# Shaping a minibinder for a polyketide cyclase family protein

The starting design was a helical minibinder of 94 residues, modelled against a protein of the polyketide cyclase / dehydrase and lipid transport family.

Target sequence: MTKEIKTEILINATPEKIWGILTSFGEYPWWNPFITLIQGTVEVGNKITVRIEPPESKAMIFKPRVLTYIPNKKLQWLGHLLIAGIFDGEHTFELDDQGNGSTIFKHSEIFKGILVPLLKNQLDNNTRRGFEEMNKKLKELAEKA

Starting binder sequence: QSRERQRIILGAFAYLARALDEDPAFREAARRLFGDSEPVGEDFERMRPSPAERRAALGMLADIIAYVDAAGDPAKDELRRALVAKYRELEREQ

Structure prediction before any mutation:
Amino acid sequence: MTKEIKTEILINATPEKIWGILTSFGEYPWWNPFITLIQGTVEVGNKITVRIEPPESKAMIFKPRVLTYIPNKKLQWLGHLLIAGIFDGEHTFELDDQGNGSTIFKHSEIFKGILVPLLKNQLDNNTRRGFEEMNKKLKELAEKA
Amino acid sequence: QSRERQRIILGAFAYLARALDEDPAFREAARRLFGDSEPVGEDFERMRPSPAERRAALGMLADIIAYVDAAGDPAKDELRRALVAKYRELEREQ
């Protein structure tokens, strides 16, 4: 069973500035209302610890493996809860440079697994809102002088 | 679905994830099948599920056991046994 959350937001800042915020992982607890913790060395092939806290929902801790790390462009990780095939998530940050000092931040996740249907309402509502709240905070931070 | 049902399902999932993540037999069986991968659950030490959440978690675990069993893969027998043992443990705690 597959479900996708896709969000995006236009940020009036360069990819480099946005990337600097996205990769300052130690600061996540102070600004990010949704991804409240990232620990570990974020490099392709490494497992990291990620805490996800959707609004009005319980926090969950994942230990995903980093799949993609392209400076100023893309960060992606893949993890699962319980065992693979139950509730798997491929989380992606992507920066699409508009060439005029602005950037589209694309923030998405593909969910797969046998328990995904039971969590559909949670994903469509609480988790999607979490994505959007993070996107807004990232925009606010990046657009400050 | 009602907001109460959503809350019960989320609580049940979080409870089950933690219960399995804390179980050495489950962790070892999962490690052998998936290599370096570790299952990850909610990191809240004082979680106490309601009766409704416990029942939903047992249902989820039964679904997981059926999923593993449907593969018909003898390599997964240790994992299946660990899941069944956990199911019986949680069932007794009701």

All structures and binding effects described here were inferred by computation, not measured.

The binder lay across a largely hydrophobic surface. From helix 1, Phe13 rested against target Met60, Leu81, Leu82 and Leu115, while binder Gln6, Ile9 and Leu10 met target Asn121, Leu118 and Gln122, respectively. From helix 4, binder Met60 covered target Leu115 and Leu118, Ile64 met target Ile86, and Tyr67 lay over target Gly85, Ile86 and Ile114.

Between these helices in the binder chain, Phe26 and Phe34 touched target Ile83, Val40 and Asp43 touched target Ile61, and Glu38 formed a salt bridge with target Lys63. Each step below altered the current lead, meaning the best binder up to that point.

## Step 1: Ala14Tyr

The Ala14Tyr variant was predicted to bind far more loosely than the starting design. Ala14, in helix 1, had only grazed target Lys58, and with tyrosine there the binder could not be placed reliably. The large ring may have been hard to accommodate in this sequence. The change was dropped.

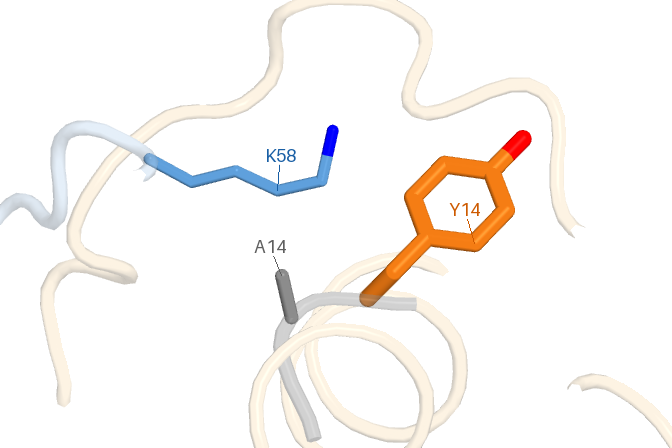
Ala14Tyr beside target Lys58, overlaid on the earlier pose, with the old side chain gray, the new one orange and the target residue blue. The close-ups each come from a single predicted structure, whose polar contacts are dashed; some don't hold up in repeat predictions, and the text doesn't count them.

## Step 2: Leu16Gly and Leu79Lys

For Leu16Gly with Leu79Lys, the computed result was much weaker binding. Leu16 in helix 1 had lightly touched target Leu82, as Leu79 in helix 5 had target Ile83. The variant had no dependable pose. Glycine can destabilize a helix, and lysine would bring charge to a nonpolar patch, so either could have contributed. Neither was kept.

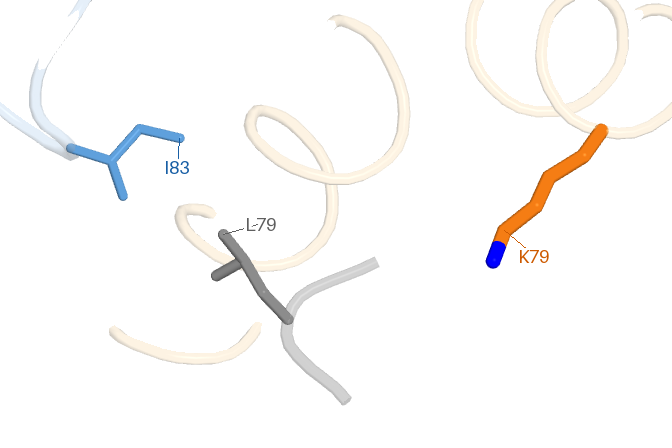
Leu79Lys near target Ile83, overlaid on the earlier pose.

## Step 3: Asp36Glu and Glu38Asp

Introducing Asp36Glu and Glu38Asp gave essentially no shift in predicted binding. Both loop residues kept their charge but changed length. Position 36 lost its faint contact with target Lys47, while Asp38 only brushed target Lys47 and Lys63, giving up the salt bridge. That bridge apparently added little, as is common for exposed ion pairs. The starting design remained the current lead.

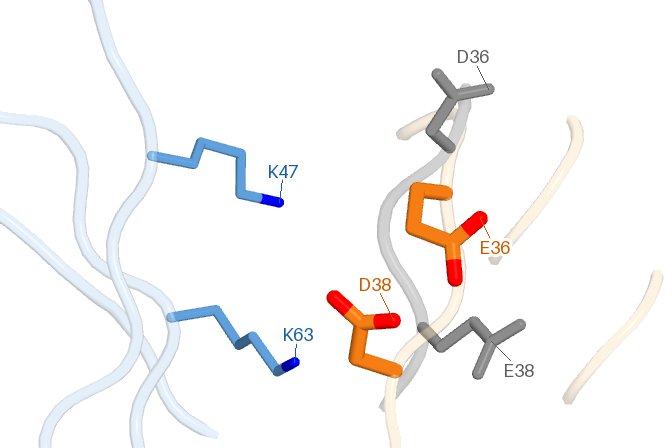
Glu38Asp and Asp36Glu near target Lys47 and Lys63, with the old binder overlaid on the new pose.

## Step 4: Phe13Trp and Gly41Phe

Following Phe13Trp and Gly41Phe, predicted affinity fell sharply. Phe13 had nestled among hydrophobic target side chains, and loop residue Gly41 had skimmed target Ile61. No convincing complex emerged for the variant. Tryptophan may have overfilled the site, or the loop may have needed glycine's flexibility. Both changes were discarded.

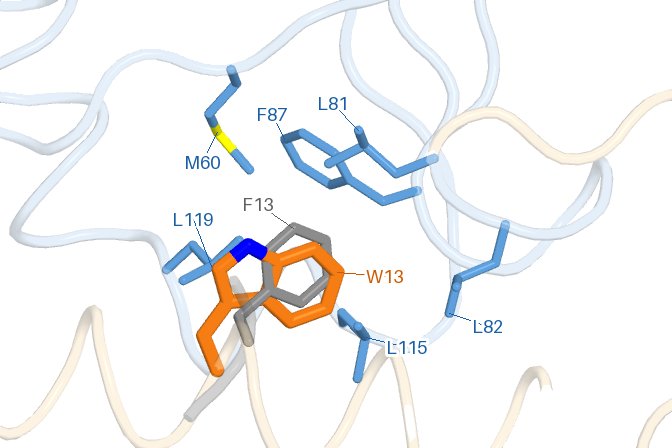
Phe13Trp among target Met60, Leu81, Leu82, Phe87, Leu115 and Leu119.

## Step 5: Val40Glu and Glu42Ser

Carrying Val40Glu and Glu42Ser, the binder was impaired in modelled binding. Loop residue Val40 had rested on target Ile61, whereas Glu40 lay against target His80 in a shifted pose. Position 42, in helix 3, made no lasting contact in either form. Binder Asp21 gained a hydrogen bond to the backbone of target Ile83, but Phe34 left that residue and Ile64 left target Ile86. Replacing a nonpolar contact with a charge plausibly prompted the shift. The pair was set aside.

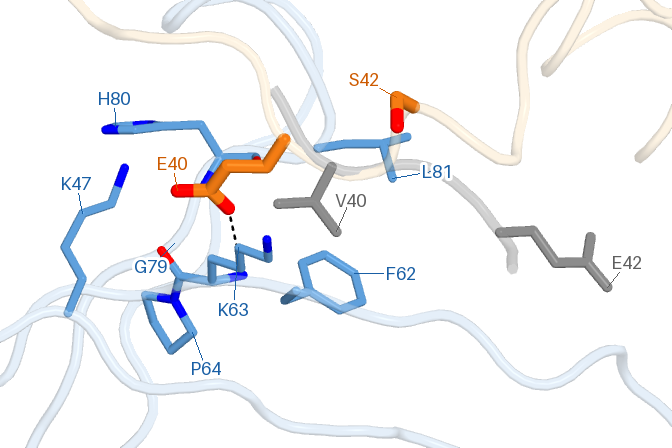
Val40Glu and Glu42Ser with target residues including Lys47, Lys63, His80 and Leu81.

## Step 6: Ala14Tyr and Ala17Val

The variant combining Ala14Tyr and Ala17Val was predicted to bind more tightly, and it became the current lead. Where alanine had scarcely reached the target, Tyr14 hydrogen-bonded to the backbone of target Lys58 and lay against target Lys58 and Met60. Val17, a turn along helix 1, kept a light touch on target Leu82 and extended it to target Leu81. Binder Tyr67 also gained a hydrogen bond to the backbone of target Ala84.

Only Val17 distinguished this variant from that of step 1, so the value of the tyrosine depended on its neighbour. Valine may have helped seat the helix, although its slight contacts did not explain so large a difference.

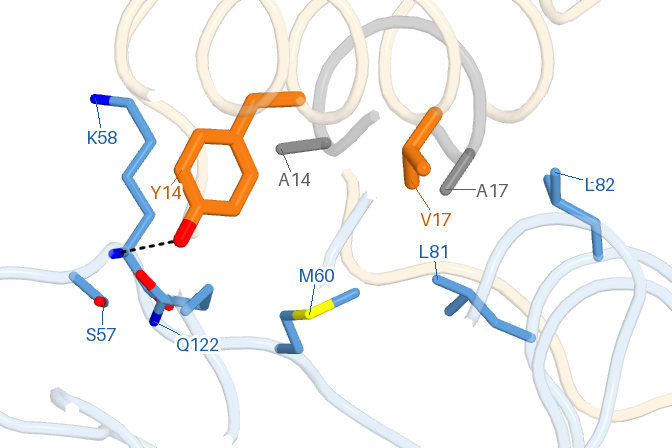
Ala14Tyr and Ala17Val with target residues including Lys58, Met60, Leu81 and Leu82.

## Step 7: Val17Glu and Phe26Trp

Computation for Val17Glu with Phe26Trp indicated much weaker binding. Val17 had bordered target Leu81 and Leu82, and Phe26 in helix 2 had pressed on target Leu82 and Ile83. The variant found no reliable placement. A carboxylate among leucines, an oversized ring, or both could have been responsible. The current lead stood.

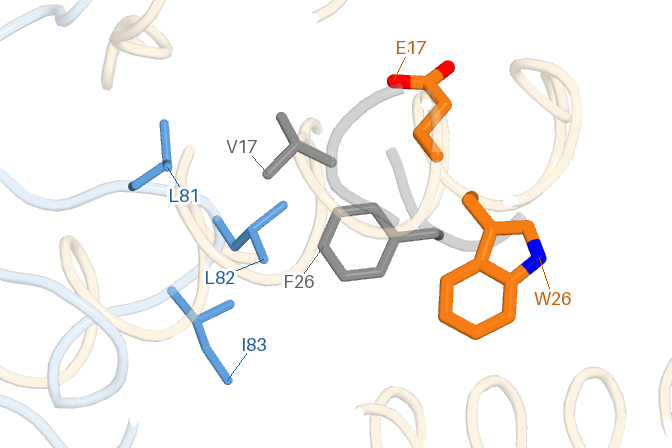
Phe26Trp and Val17Glu near target Leu81, Leu82 and Ile83, overlaid on the earlier pose.

## Step 8: Phe34Asp

Introducing Phe34Asp brought an improvement in predicted binding. In the current lead, Phe34 no longer held any steady contact with the target, whereas Asp34 formed a hydrogen bond to target His80. Nearby, binder Glu38 gained packing against target Lys63, and Val40 against target Leu81. Exchanging an idle ring for a small polar group probably let this loop settle more closely. The change was carried forward.

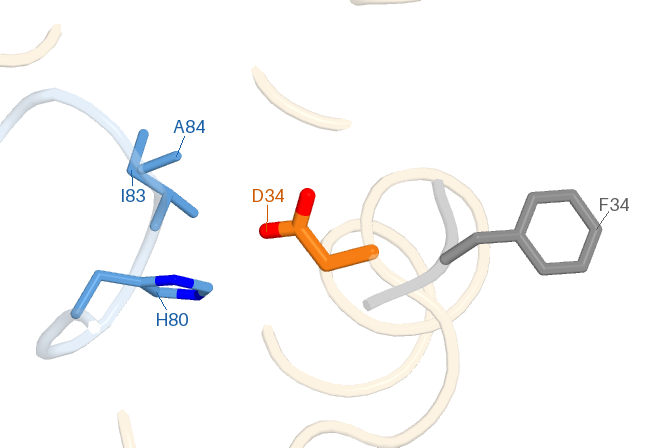
Phe34Asp with target His80, Ile83 and Ala84.

## Step 9: Leu20Tyr and Asp36Pro

After Leu20Tyr and Asp36Pro, expected affinity decreased greatly. Leu20 in helix 1 had leaned on target Leu82, and loop residue Asp36 had just reached target Lys47. The new pose was too uncertain to interpret. Tyrosine might have crowded the leucine contact, or proline might have distorted the loop. Neither was retained.

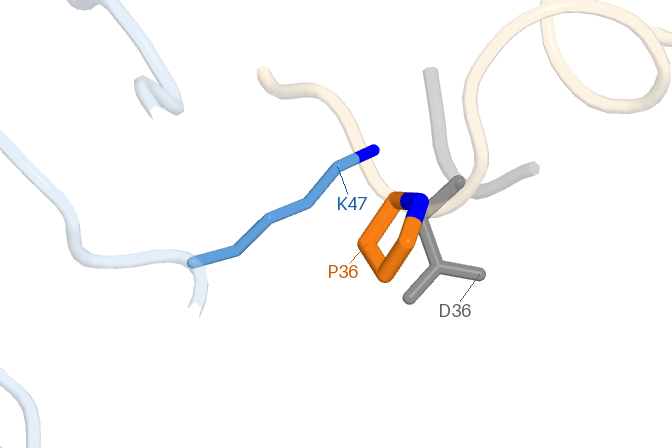
Asp36Pro near target Lys47, overlaid on the earlier pose.

## Step 10: Asp43Tyr and Ile64Leu

With Asp43Tyr and Ile64Leu, the binder was predicted to bind less well than the current lead. In helix 3, position 43 traded a glancing contact with target Lys58 for packing on target Ile61. In helix 4, Leu64 kept target Ile86 and added target Ile114 and Leu115, but neighbouring Tyr67 lost target Gly85 and Ile86. The differently branched leucine may have displaced that ring, offsetting the new contacts. Both changes were dropped.

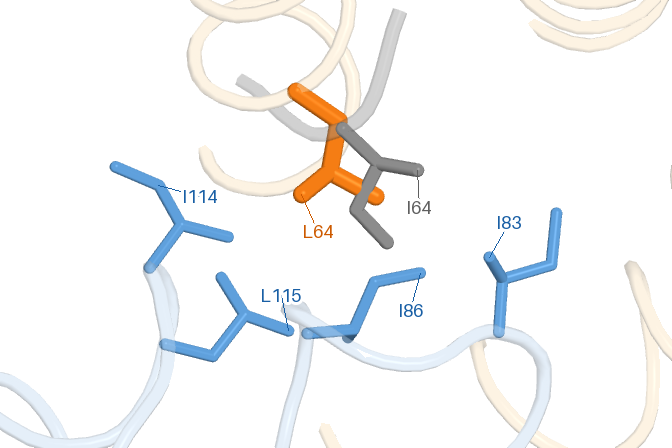
Ile64Leu with target Ile83, Ile86, Ile114 and Leu115.

## Step 11: Phe26Trp and Val40Leu

The variant with Phe26Trp and Val40Leu was modelled as a far looser binder. The pose moved: Trp26 lay on target Gly85 instead of target Leu82 and Ile83, and Leu40 lost valine's hold on target Ile61 and Leu81. Tryptophan had also featured in step 7, suggesting excess bulk at position 26, though neither step isolated it. The current lead was unchanged.

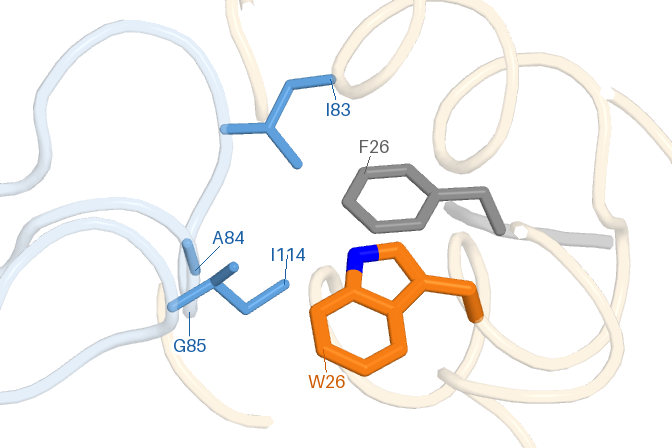
Phe26Trp near target Ile83, Ala84, Gly85 and Ile114, with the old binder overlaid on the new pose.

## Step 12: Leu79Arg

For Leu79Arg, computed binding was much weaker. Leu79 had been seated against target Ile83, and with arginine no trustworthy pose remained. This single change, consistent with the lysine in step 2, suggested that positive charge here disrupted either the hydrophobic contact or the binder's own fold. Leucine stayed.

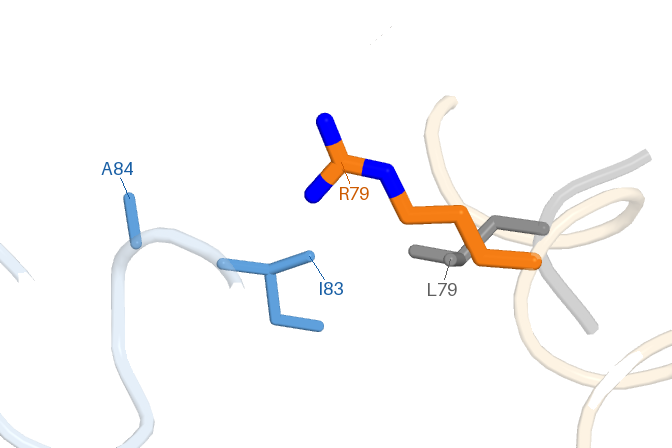
Leu79Arg near target Ile83 and Ala84, overlaid on the earlier pose.

## Step 13: Phe13Gly and Val17Trp

Introducing Phe13Gly and Val17Trp produced a decline in predicted binding. Glycine surrendered the ring's contacts with target Met60, Leu81, Leu115 and Leu119. Trp17 reached target Met60 and Leu81 in addition to valine's partner, target Leu82. It may therefore have partly filled the vacancy, but it did not replace the contacts on the target helix. The pair was not kept.

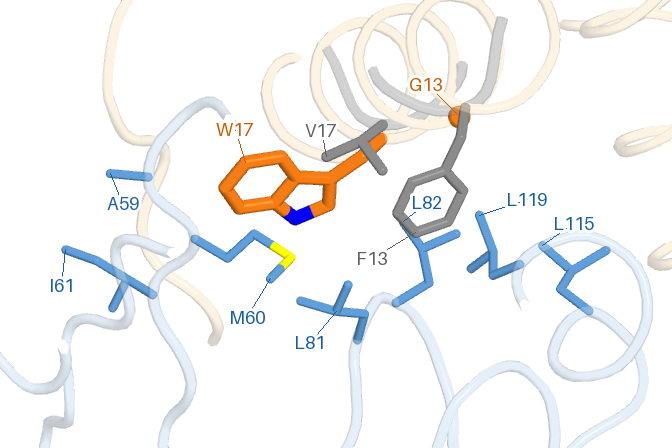
Val17Trp and Phe13Gly with target residues including Met60, Leu81, Leu82, Leu115 and Leu119.

## Step 14: Val40Leu and Asp43Tyr

Following Val40Leu and Asp43Tyr, predicted affinity was roughly maintained. Leu40 only skimmed target Ile61 and Leu81, where valine had packed, while Tyr43 again left target Lys58 for target Ile61. Loss and gain may have cancelled, and the current lead stayed. Tolerance of this pair pointed, without proof, to Ile64Leu and Phe26Trp as the liabilities in steps 10 and 11.

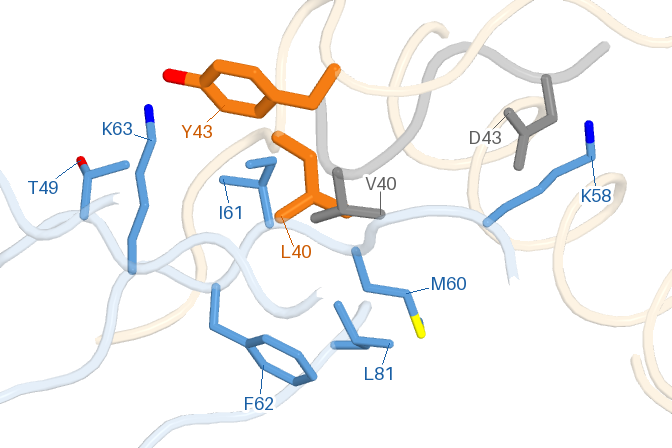
Val40Leu and Asp43Tyr with target residues including Lys58, Ile61, Lys63 and Leu81.

## Step 15: Tyr14Ala and Tyr67Ile

Carrying Tyr14Ala and Tyr67Ile, the binder was severely impaired in modelled binding. Ala14 still touched target Lys58 but lost the hydrogen bond and the contact with target Met60. Ile67 retained target Ile114 but released target Gly85 and Ile86. New contacts elsewhere, including a salt bridge from Glu38 to target Lys47, did not compensate. One or both rings evidently mattered, and both were retained.

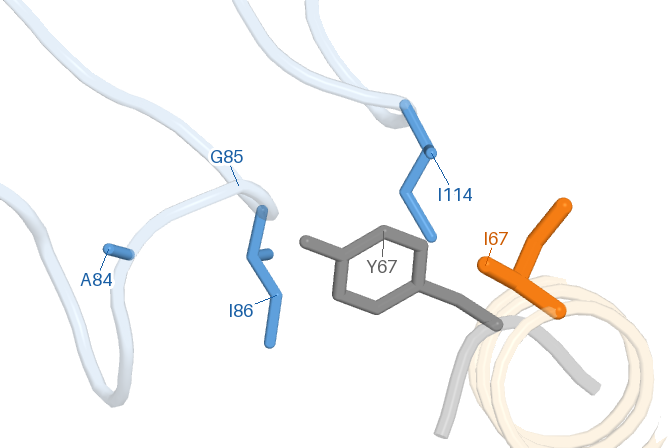
Tyr67Ile with target Ala84, Gly85, Ile86 and Ile114.

## Step 16: Phe26Ile and Glu38Tyr

The variant with Phe26Ile and Glu38Tyr was predicted to bind more tightly, and it became the current lead. Tyr38 preserved the packing on target Lys63 and added a hydrogen bond between its own backbone and that of target Ile61. Ile26 merely brushed target Leu82, giving up phenylalanine's closer contacts, while binder Leu33 took up target Ile83. Asp34 gained a salt bridge with target Arg65. The loop seemed better aligned with the target strand, but the credit could not be divided between the changes.

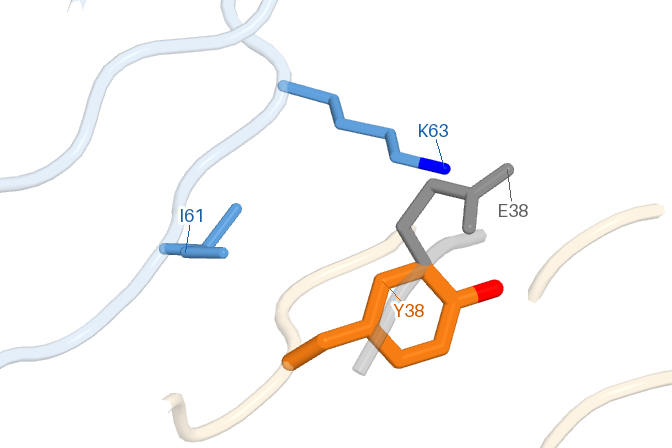
Glu38Tyr beside target Ile61 and Lys63, with the old binder overlaid on the new pose.

## Step 17: Asp63Ser

For Asp63Ser, computed binding was essentially unaltered. Aspartate and serine at this helix 4 position both made only marginal contact with target Ile114, suggesting that the charge mattered little. The change was not adopted.

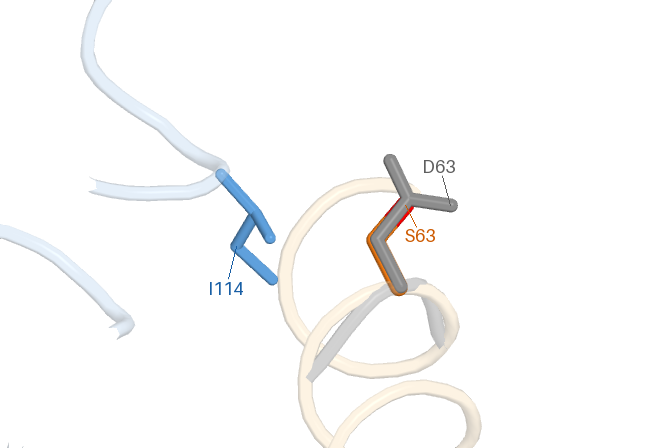
Asp63Ser beside target Ile114.

## The resulting design

The best design was that of step 16, carrying Ala14Tyr, Ala17Val, Phe26Ile, Phe34Asp and Glu38Tyr. It was predicted to bind far better than the starting design, and its interface was modelled with confidence.

Final binder sequence: QSRERQRIILGAFYYLVRALDEDPAIREAARRLDGDSYPVGEDFERMRPSPAERRAALGMLADIIAYVDAAGDPAKDELRRALVAKYRELEREQ

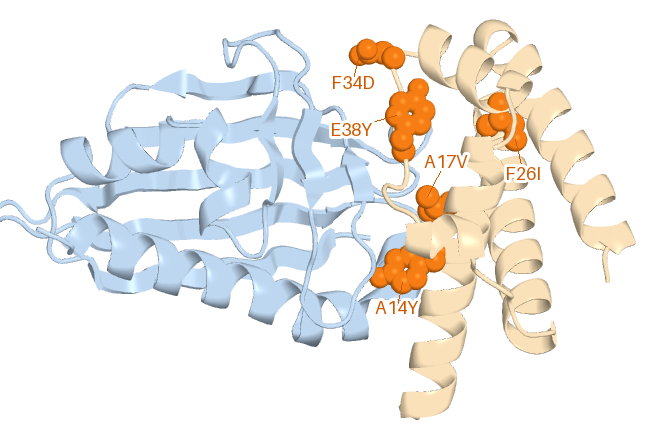
The final complex, with the target pale blue, the binder pale orange and side chains that differ from the start as orange spheres.

## What this target wants from a binder

The predictions favored a hydrophobic centre with carefully sized side chains. Binder Phe13 spanned target Met60, Leu81, Leu115 and Leu119, binder Ile64 and Tyr67 covered the area around target Ile86, and binder Leu33 and Leu79 held target Ile83. Tyr14 added packing and a hydrogen bond at target Lys58, but was favored only when accompanied by Val17.

Along the target's strands, the favored binder loop offered a small acidic residue at 34, near target His80 and Arg65, and a compact nonpolar one at 40, against target Ile61. Tyrosine at 38, introduced together with isoleucine at 26, paired its backbone with the target's.

The predictions argued against positive charge at binder position 79. Less certainly, because the changes came in pairs, they also disfavored glutamate at 17 or 40, tryptophan at 13 or 26, leucine at 64, and removal of the aromatic rings at 13, 14 and 67.